Rebuilding a helical minibinder interface against Cmr5

The target is Cmr5, a small helical protein from Chloroflexota that belongs to the type III-B CRISPR effector complex. The site is difficult because greasy and charged residues lie side by side. Target residues Leu7, Leu96, Leu100 and Leu101 offer nonpolar helical surface, with Phe68 and Phe70 nearby on a loop. Around them sit acidic Asp8, Asp95, Glu104 and Glu107, basic Arg98, and polar Gln97 and Gln108. A binder must cover the nonpolar patch while giving each charge a suitable partner.

Target sequence: MNPEQNLDYLAAKHAQKTVEAGLDENLITKTLGVLQENGVYACFLYLMANNSSTAVDQILDMLKEKAFGFNPPPRTDTDATDTDALEFATYITADLQRLLLAKECLEQMLIYARYGAKAADKQ

Starting minibinder sequence: QNGYFYLFYLMQRNQNFSDKKWKESLREVADAMEFLSGGKIKIEIKDSDSVEEIKEKIIREYKEYVKKYGVDKSIERNAMLILYRARNQ

This is the structural model for those sequences.
Amino acid sequence: MNPEQNLDYLAAKHAQKTVEAGLDENLITKTLGVLQENGVYACFLYLMANNSSTAVDQILDMLKEKAFGFNPPPRTDTDATDTDALEFATYITADLQRLLLAKECLEQMLIYARYGAKAADKQ
Amino acid sequence: QNGYFYLFYLMQRNQNFSDKKWKESLREVADAMEFLSGGKIKIEIKDSDSVEEIKEKIIREYKEYVKKYGVDKSIERNAMLILYRARNQ
Repeated sequence: MNPEQNLDYLAAKHAQKTVEAGLDENLITKTLGVLQENGVYACFLYLMANNSSTAVDQILDMLKEKAFGFNPPPRTDTDATDTDALEFATYITADLQRLLLAKECLEQMLIYARYGAKAADKQ
Repeated sequence: QNGYFYLFYLMQRNQNFSDKKWKESLREVADAMEFLSGGKIKIEIKDSDSVEEIKEKIIREYKEYVKKYGVDKSIERNAMLILYRARNQ
């Protein structure tokens, strides 16, 4: 299996990038809780409401990996980054297979990132 | 979360594939399962196997694996990815 097609590799890769981008353990833990209780779309809303653009960008970076094969339609009238994220979240949630795949991989990314953020604090 | 129920659900969900598309995708799933299990799962697919026979082999071998080792989220996620990507091919 090619590493770039392995979701465990991709989740770990993007978890590391998330920690390197400076997300702290507390935000990661809260985001994971929202994902688990309310799902993917709620996760985007939560982060945007908290002005956590770095976290939104890291999630989008992972979910836009070529390996997923997600092909969202191009935006025609774009005004803000938040609008881009919500349109992507809508695309993901409109198909049950996309939703399940995104939820599972995002959950794994956040679990790894939480451990990575904790380990980074020790160094 | 229901481990091997996701795998079973996804196999039913992709019923719109041609038999050729199913066989190619299921061979890829079986290969990924063998790799990710470190060879603990081995699924022999013959050219004469039907789509349903291949699905049954995959489900049977994963159930036996779960019995010994528990649910393997890595196997389930990557099988899910393979079947999703097949829709775009």

In the starting model, the binder's helix 4 does most of the work. Its Leu81 sits against target Leu7, Phe68 and Leu101, while its Arg77 forms salt bridges with Asp8 and Glu104. Near the end of that helix, Tyr84 covers Phe70 and Arg98, and Arg87 pairs with Asp95. Helix 1 adds Tyr9 against Leu96 and Leu10 against Gln97, and helix 2 places Phe35 and Leu36 on Met1. Every structure here is predicted, and every ranking comes from scoring those predicted interfaces; nothing was measured.

Trial 1. The mutations F35V and R77Y were made together, and the variant ranked far lower than the reference, which was kept. In the reference, binder Phe35 on helix 2 touched target Met1, and Arg77 on helix 4 bridged Asp8 and Glu104 while also hydrogen bonding to Gln108. The variant could not be placed reliably, so its new contacts cannot be read. A likely contributor is that tyrosine has no positive charge to offer the two acids, though F35V changed as well.

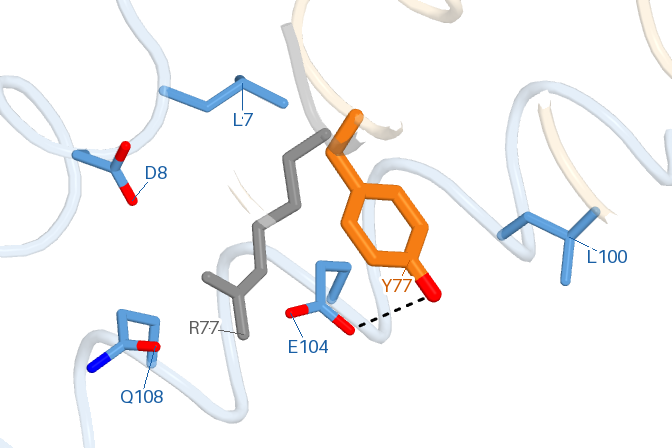
The old Arg77 (gray) and the new Tyr77 (orange) of R77Y, with target Leu7, Asp8, Leu100, Glu104 and Gln108 in blue. The close-ups each come from a single predicted structure, whose polar contacts are dashed; the discussion ignores those that don't recur across predictions.

Trial 2. Y6R on helix 1 was paired with F35N on helix 2, and computed binding stayed about level, so the reference stood. Tyr6 had only grazed target Leu100 and Glu104, and Phe35 had rested on Met1. Neither Arg6 nor Asn35 held a steady contact with the target. The contact from Phe35 may therefore have been worth little, since a polar replacement that lost it cost nothing visible.

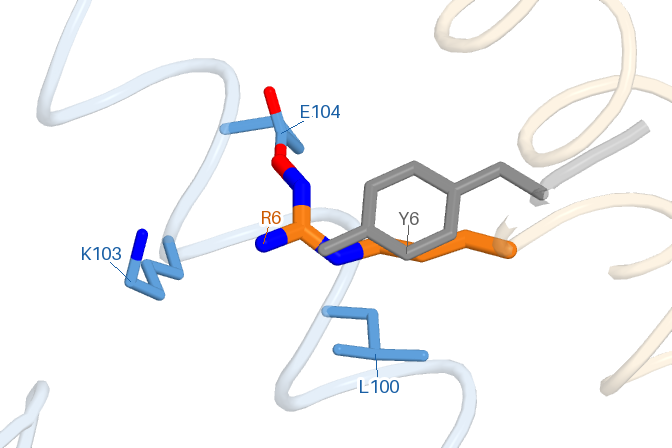
Y6R, drawn with target Leu100, Lys103 and Glu104.

Trial 3. With Y9Q and L81E in place, the design was predicted to bind far more weakly, and neither mutation was retained. Tyr9 had covered target Leu96, and Leu81 had filled the space beside Leu7, Phe68 and Leu101. No dependable pose emerged for the variant. Both changes put polar side chains against nonpolar surface, and the charged Glu81 looks especially ill-suited there, but the trial does not separate the two.

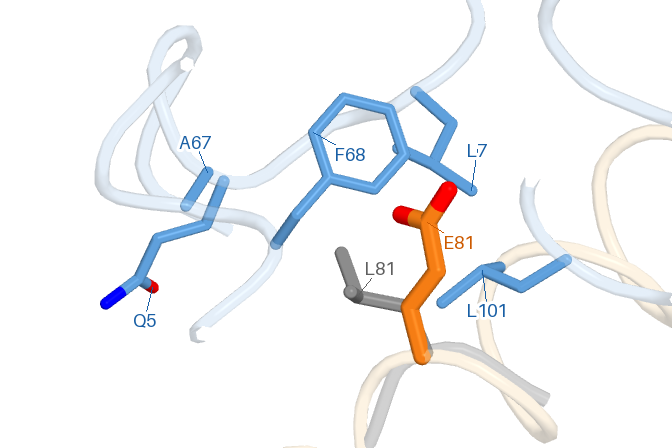
L81E, with the variant laid onto the earlier design's pose, beside target Gln5, Leu7, Ala67, Phe68 and Leu101.

Trial 4. Y6R returned, now with Y84F and R87I, and the predicted effect was strongly negative; the reference did not change. Tyr84 had packed against target Phe70, Gln97, Arg98 and Leu101, while Arg87 had paired with Asp95 and hydrogen bonded to Gln97. The variant's own contacts were unresolved. Y6R had ranked level in trial 2, so suspicion falls on the other two mutations. Isoleucine, for one, cannot form a salt bridge with Asp95.

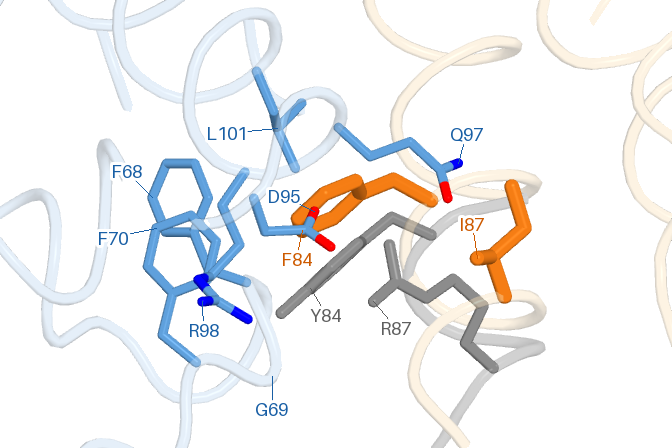
Y84F and R87I, laid onto the earlier design's pose, with target Phe68, Gly69, Phe70, Asp95, Gln97, Arg98 and Leu101.

Trial 5. S74H and L81Y, both on helix 4, gave a variant that ranked lower than the reference, and they were dropped. Ser74 had hydrogen bonded to target Asp8, and Leu81 had packed on Leu7, Phe68 and Leu101. How the new side chains sat could not be established. Both replacements are larger than the originals, so crowding is a reasonable suspicion, but no contact confirms it.

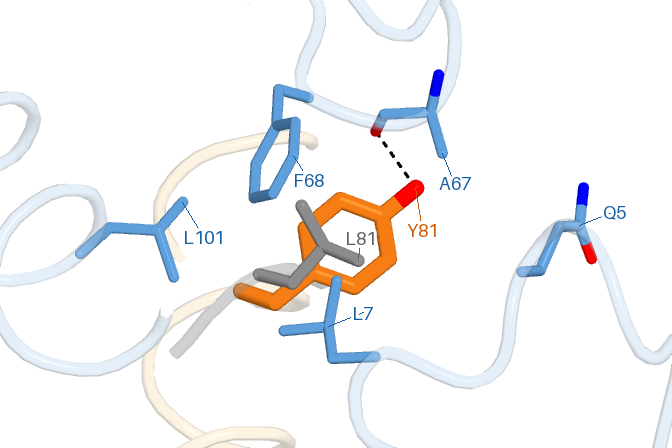
L81Y, shown with target Gln5, Leu7, Ala67, Phe68 and Leu101.

Trial 6. Y6R was combined with N88G, at the far end of helix 4, and the pair ranked about the same as the reference, which stayed in place. This time Arg6 formed a salt bridge with target Glu104. Gly88, having no side chain, lost the hydrogen bond that Asn88 had made to the backbone of Gly69. The gain and the loss may have offset each other, or both may matter little.

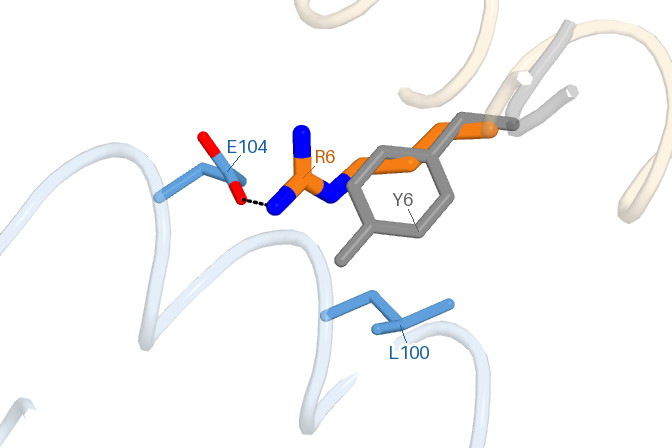
Y6R, with target Leu100 and Glu104.

Trial 7. Y9K, A32G and N78K were introduced together, and computed binding went far down, leaving the reference as it was. Tyr9 had packed on target Leu96, and Ala32 had lightly touched Met1. Asn78 had done more, contacting Met1 and hydrogen bonding to Asn6 and to the backbone of Leu7. The model settled on no trustworthy arrangement for the variant. Lysine is a poor substitute for an aromatic ring on a leucine, which may explain part of the drop.

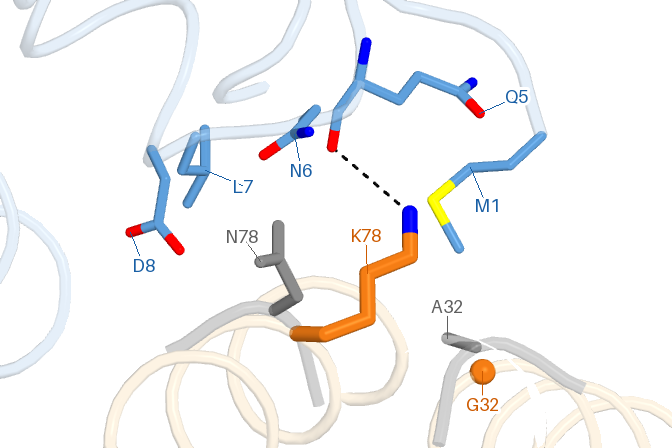
N78K and A32G, with target Met1, Gln5, Asn6, Leu7 and Asp8.

Trial 8. F35M, R85Q and R87K together sent the ranking far below the reference, and none was kept. Arg85 had lightly touched target Gln5, Ala67 and Phe68, and Arg87 had bridged Asp95. The variant's interface was too uncertain to interpret. Lysine keeps the positive charge at position 87, so lost charge there cannot be the explanation, and with three changes at once the cause remains open.

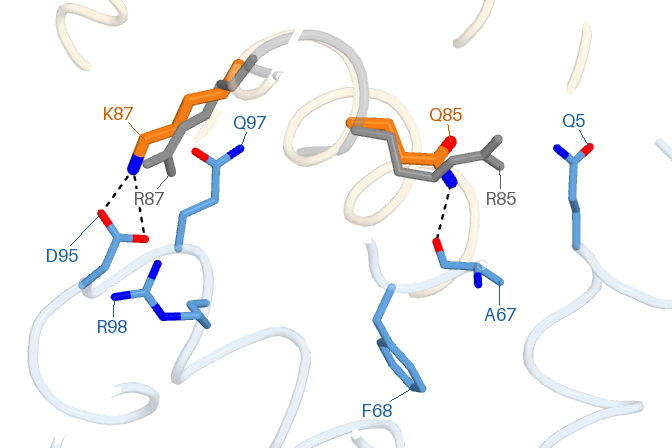
R87K and R85Q, near target Gln5, Ala67, Phe68, Asp95, Gln97 and Arg98.

Trial 9. K73R and L81A, both on helix 4, were tested together, and the variant ranked higher, becoming the new reference with both mutations. Arg73 preserved the salt bridge that Lys73 had made with target Glu104. Ala81 kept its contacts with Leu7 and Leu101 but gave up Phe68. Elsewhere, binder Arg77 now reached Cys105, while Tyr84 lost Leu101. Leucine may have been larger than this spot needs, although the share owed to each mutation is unknown.

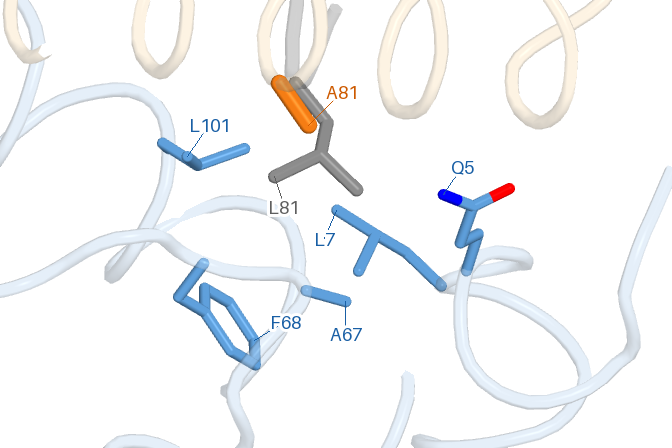
L81A, with target Gln5, Leu7, Ala67, Phe68 and Leu101.

Trial 10. Y6F and Y84F each removed a tyrosine hydroxyl, and the double mutant was predicted to bind more weakly than the reference, which held. Phe84 still packed on target Phe70, Gln97, Arg98 and Leu101, but the hydrogen bond from Tyr84 to Arg98 was gone. Phe6 lost its contact with Leu100. Helix 1 also rearranged: Phe5 and Phe8 gained contacts, while Tyr9 and Leu10 lost theirs. The missing polar group at position 84 is one plausible cause among several.

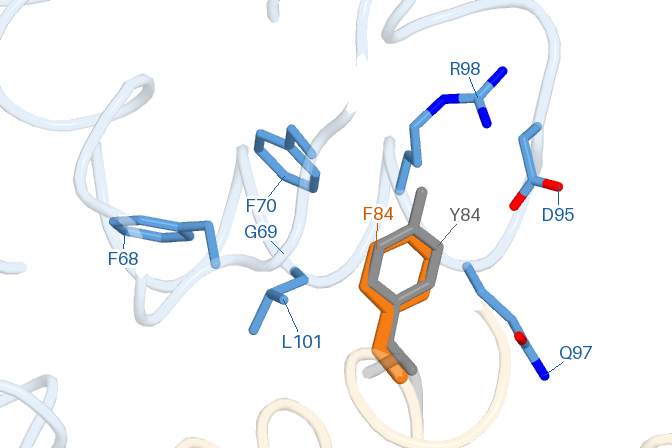
Y84F, with target Phe68, Gly69, Phe70, Asp95, Gln97, Arg98 and Leu101.

Trial 11. A81P and R87F went in together, and the variant fell far below the reference, which was retained. Ala81 had packed on target Leu7 and Leu101, and Arg87 had paired with Asp95 and hydrogen bonded to Gln97. The resulting pose was not reliable. Proline tends to disrupt a helix when placed within one, and phenylalanine cannot answer Asp95's charge; either could have contributed.

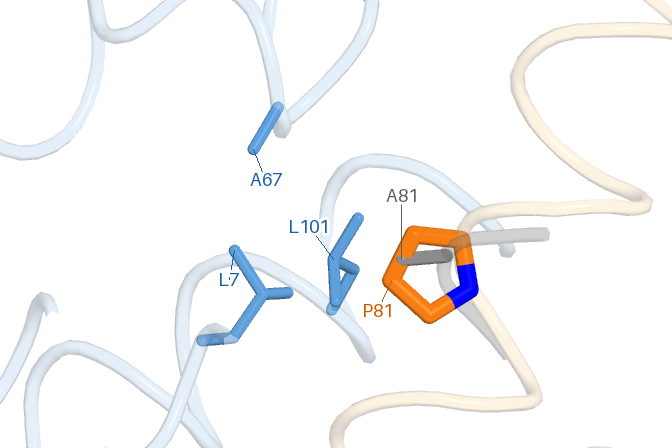
A81P, with target Leu7, Ala67 and Leu101.

Trial 12. A32M on helix 2 and A81R on helix 4 produced a lower ranking, so the reference was unchanged. Here the new contacts could be read, and they were not sparse. Met32 packed on target Met1, while Arg81 packed on Gln5, Leu7 and Ala67 and hydrogen bonded to the backbone of Gln5. Arg81 did lose Leu101, however, and binder Leu10 lost Gln97. A long, charged side chain may fit poorly where alanine had met two leucines.

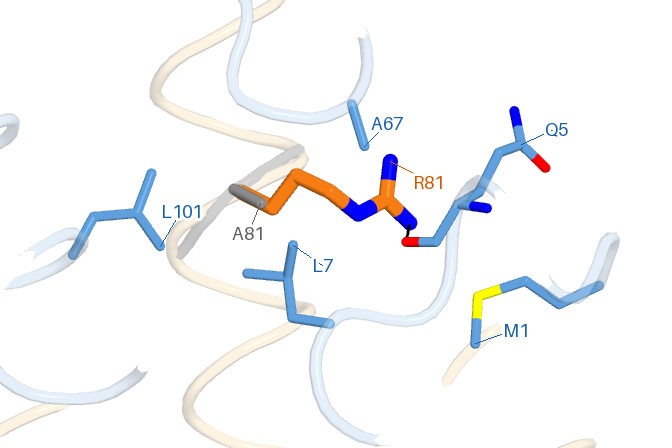
A81R, with target Met1, Gln5, Leu7, Ala67 and Leu101.

Trial 13. L10V and R13N, both near target Gln97, had a positive predicted effect and were carried forward in a new reference. The direct contacts hardly account for it: Val10 touched Gln97 less than Leu10 had, and Asn13 only brushed it. Binder Gln15 gained a hydrogen bond to Gln97, and Arg77 regained its salt bridge with Glu104, while Met80 lost its contact with Glu104. The restored charge pairing may have helped.

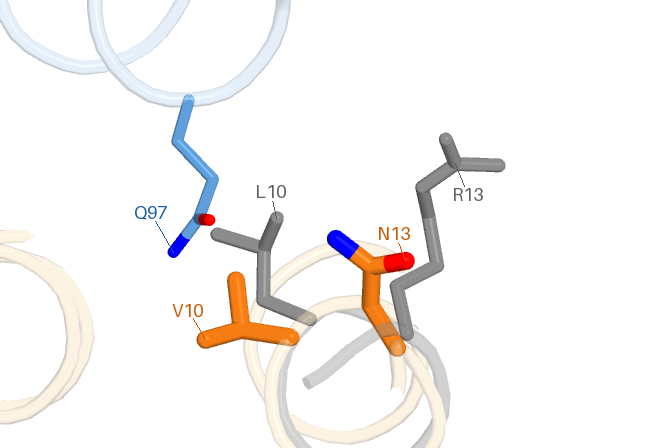
R13N and L10V, with target Gln97.

Trial 14. V10F, F35S and I59K were added at once, and computed binding went up again; all three joined the reference. Phe10 packed on target Gln97 and Leu100, where Val10 had made only slight contact. Ser35 touched Met1 less than Phe35 had, and position 59 on helix 3 met the target neither before nor after. The larger nonpolar surface of Phe10 offers the clearest explanation in the contacts, though the other two mutations cannot be excluded.

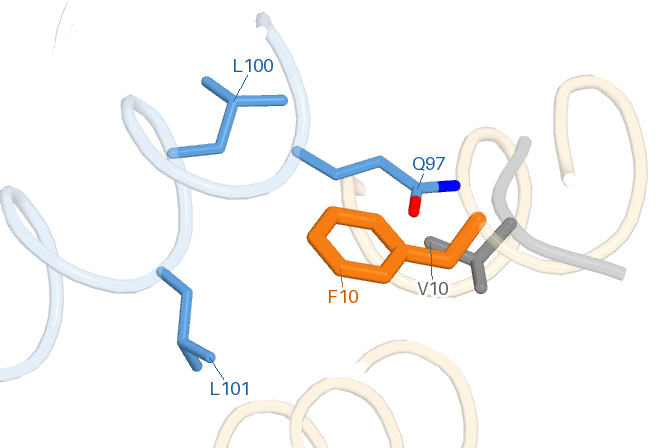
V10F, with target Gln97, Leu100 and Leu101.

Trial 15. A32M was tried again, this time with N78Y, and the variant ranked lower than the reference, which was kept. Tyr78 retained the hydrogen bond to the backbone of target Leu7 and added contacts with Asp8, but the contacts Asn78 had made with Met1 and Asn6 disappeared. Met32 found no steady partner. Binder Leu36 also lost Met1, and Ser74 lost Asp8. The bulk of tyrosine may have disturbed these neighbors.

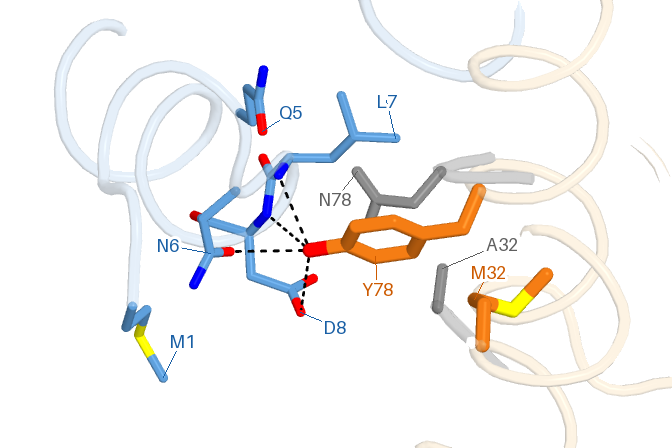
N78Y and A32M, with target Met1, Gln5, Asn6, Leu7 and Asp8.

Trial 16. R73Y, Y84W and R87N, all on helix 4, gave a variant predicted to bind far more weakly, and the reference survived intact. Arg73 had formed salt bridges with target Glu104 and Glu107, Arg87 had paired with Asp95, and Tyr84 had hydrogen bonded to Arg98. No usable pose was obtained. Two positive charges facing acidic residues were removed together, which probably hurt, but the effect of tryptophan at position 84 stays hidden.

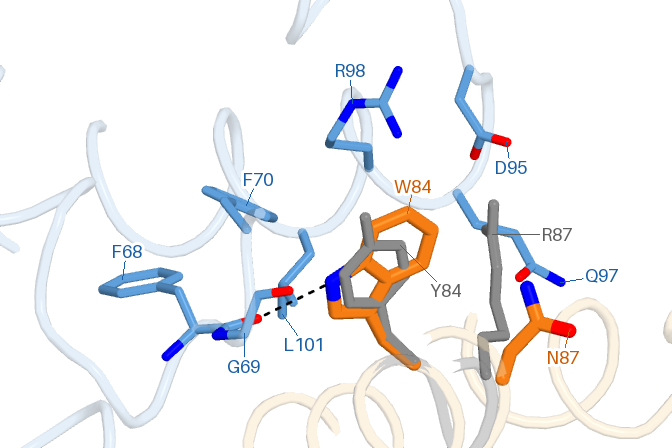
Y84W and R87N, with target Phe68, Gly69, Phe70, Asp95, Gln97, Arg98 and Leu101.

Trial 17. F10I was combined with R87F and N88F, and the ranking dropped far below the reference, so all three were discarded. Phe10 had packed on target Gln97 and Leu100, Arg87 had bridged Asp95, and Asn88 had hydrogen bonded to the backbone of Gly69. The variant's placement was again unreliable. The loss of charge opposite Asp95 is a likely factor, but the trial isolates no single mutation.

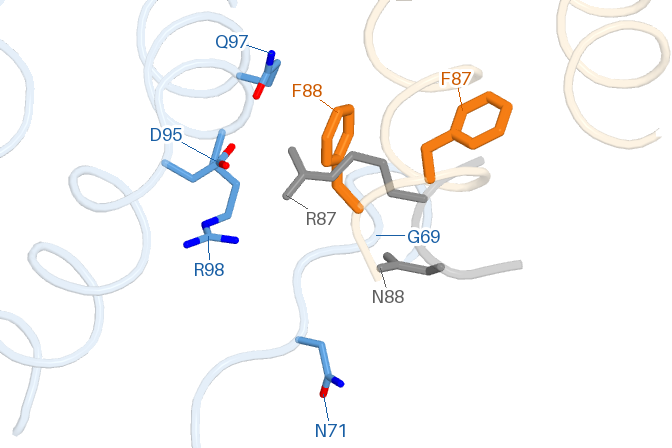
R87F and N88F, with target Gly69, Asn71, Asp95, Gln97 and Arg98.

Trial 18. R77F and R85E were made together, and the predicted effect was strongly negative, with no change of reference. Arg77 had bridged target Asp8 and Glu104 and also contacted Cys105 and Gln108. Arg85 had packed on Ala67 and hydrogen bonded to its backbone. The model offered no credible view of the replacements. Phenylalanine cannot pair with the two acids, a probable reason for some of the loss.

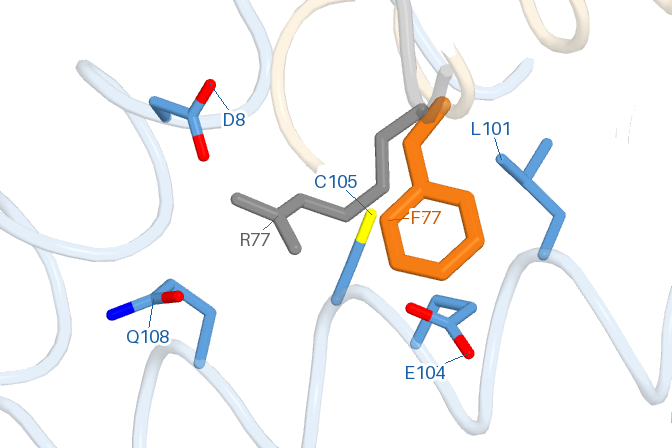
R77F, laid onto the earlier design's pose, with target Asp8, Leu101, Glu104, Cys105 and Gln108.

Trial 19. S74D and N78Y gave a variant that ranked lower, and the reference was left unchanged. Asp74 placed a negative charge close to target Asp8, where Ser74 had made a hydrogen bond. Tyr78 packed on Leu7 and hydrogen bonded to the backbone of Asp8, but lost Met1 and Asn6. Binder Arg77 also lost its salt bridge with Asp8. Repulsion between like charges may be part of the cause, alongside the change at position 78.

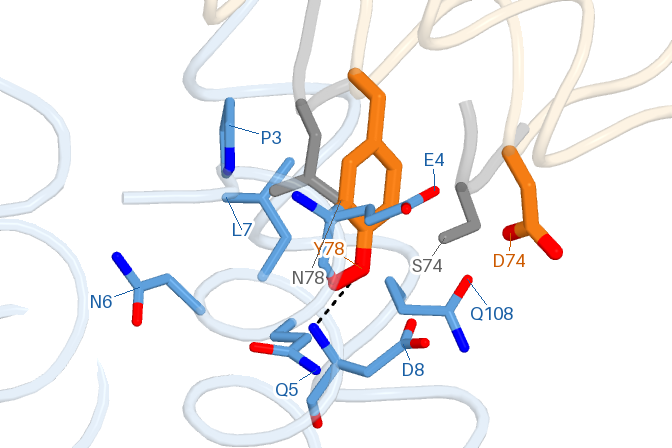
N78Y and S74D, with target Pro3, Glu4, Gln5, Asn6, Leu7, Asp8 and Gln108.

The best-ranked design was therefore the reference set in trial 14. Relative to the start it carries L10F, R13N, F35S, I59K, K73R and L81A, and it ranked far higher than the starting design.

Final minibinder sequence: QNGYFYLFYFMQNNQNFSDKKWKESLREVADAMESLSGGKIKIEIKDSDSVEEIKEKIKREYKEYVKKYGVDRSIERNAMAILYRARNQ

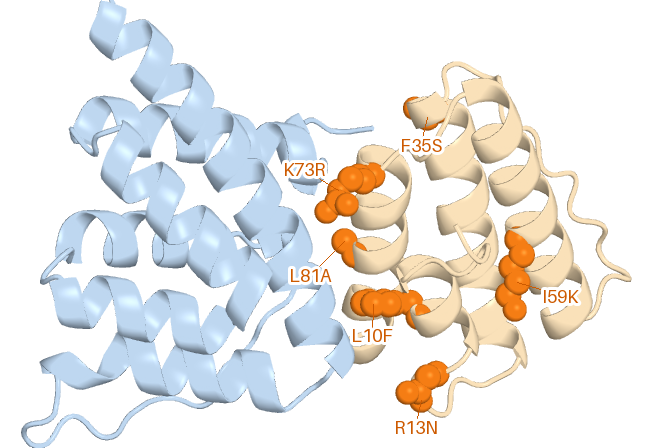
The whole final complex, with the target in pale blue, the binder in pale orange, and the side chains that differ from the start as orange spheres.

Taken together, the predictions favor a binder whose helix 4 matches the target's charges and leaves little bulk at its center. Arginine suits position 77, facing Asp8 and Glu104, and position 87, facing Asp95. Every variant that replaced either one ranked far lower, though always with other mutations present. At 87 even lysine appeared in such a variant, so charge alone may not be enough. Position 73 also favors a positive charge near Glu104 and Glu107. Arginine at 85 seems worth keeping, on thinner evidence.

Between these charges, position 81 favors a small nonpolar side chain against Leu7 and Leu101. Alanine was in a higher-ranked variant, while glutamate, tyrosine, proline and arginine were all in lower-ranked ones. Tyrosine at 84, asparagine at 78 and serine at 74 each combine a compatible size with a hydrogen bond, and no variant replacing them ranked higher.

On helix 1, the predictions favor aromatic side chains at positions 9 and 10, over Leu96, Leu100 and Gln97. Position 6 looks more tolerant, since arginine there twice ranked level. Phenylalanine at 35 appears dispensable: asparagine was in a level variant and serine in a higher-ranked one. Asparagine at 88 may be replaceable by glycine.

What to avoid, on this evidence, is negative charge beside Asp8, polar replacements over the leucines, bulk at position 81, and the loss of arginines that face acids. Because most mutations were tested in combination, single changes at positions 77, 81, 84 and 87 would be the most informative next comparisons.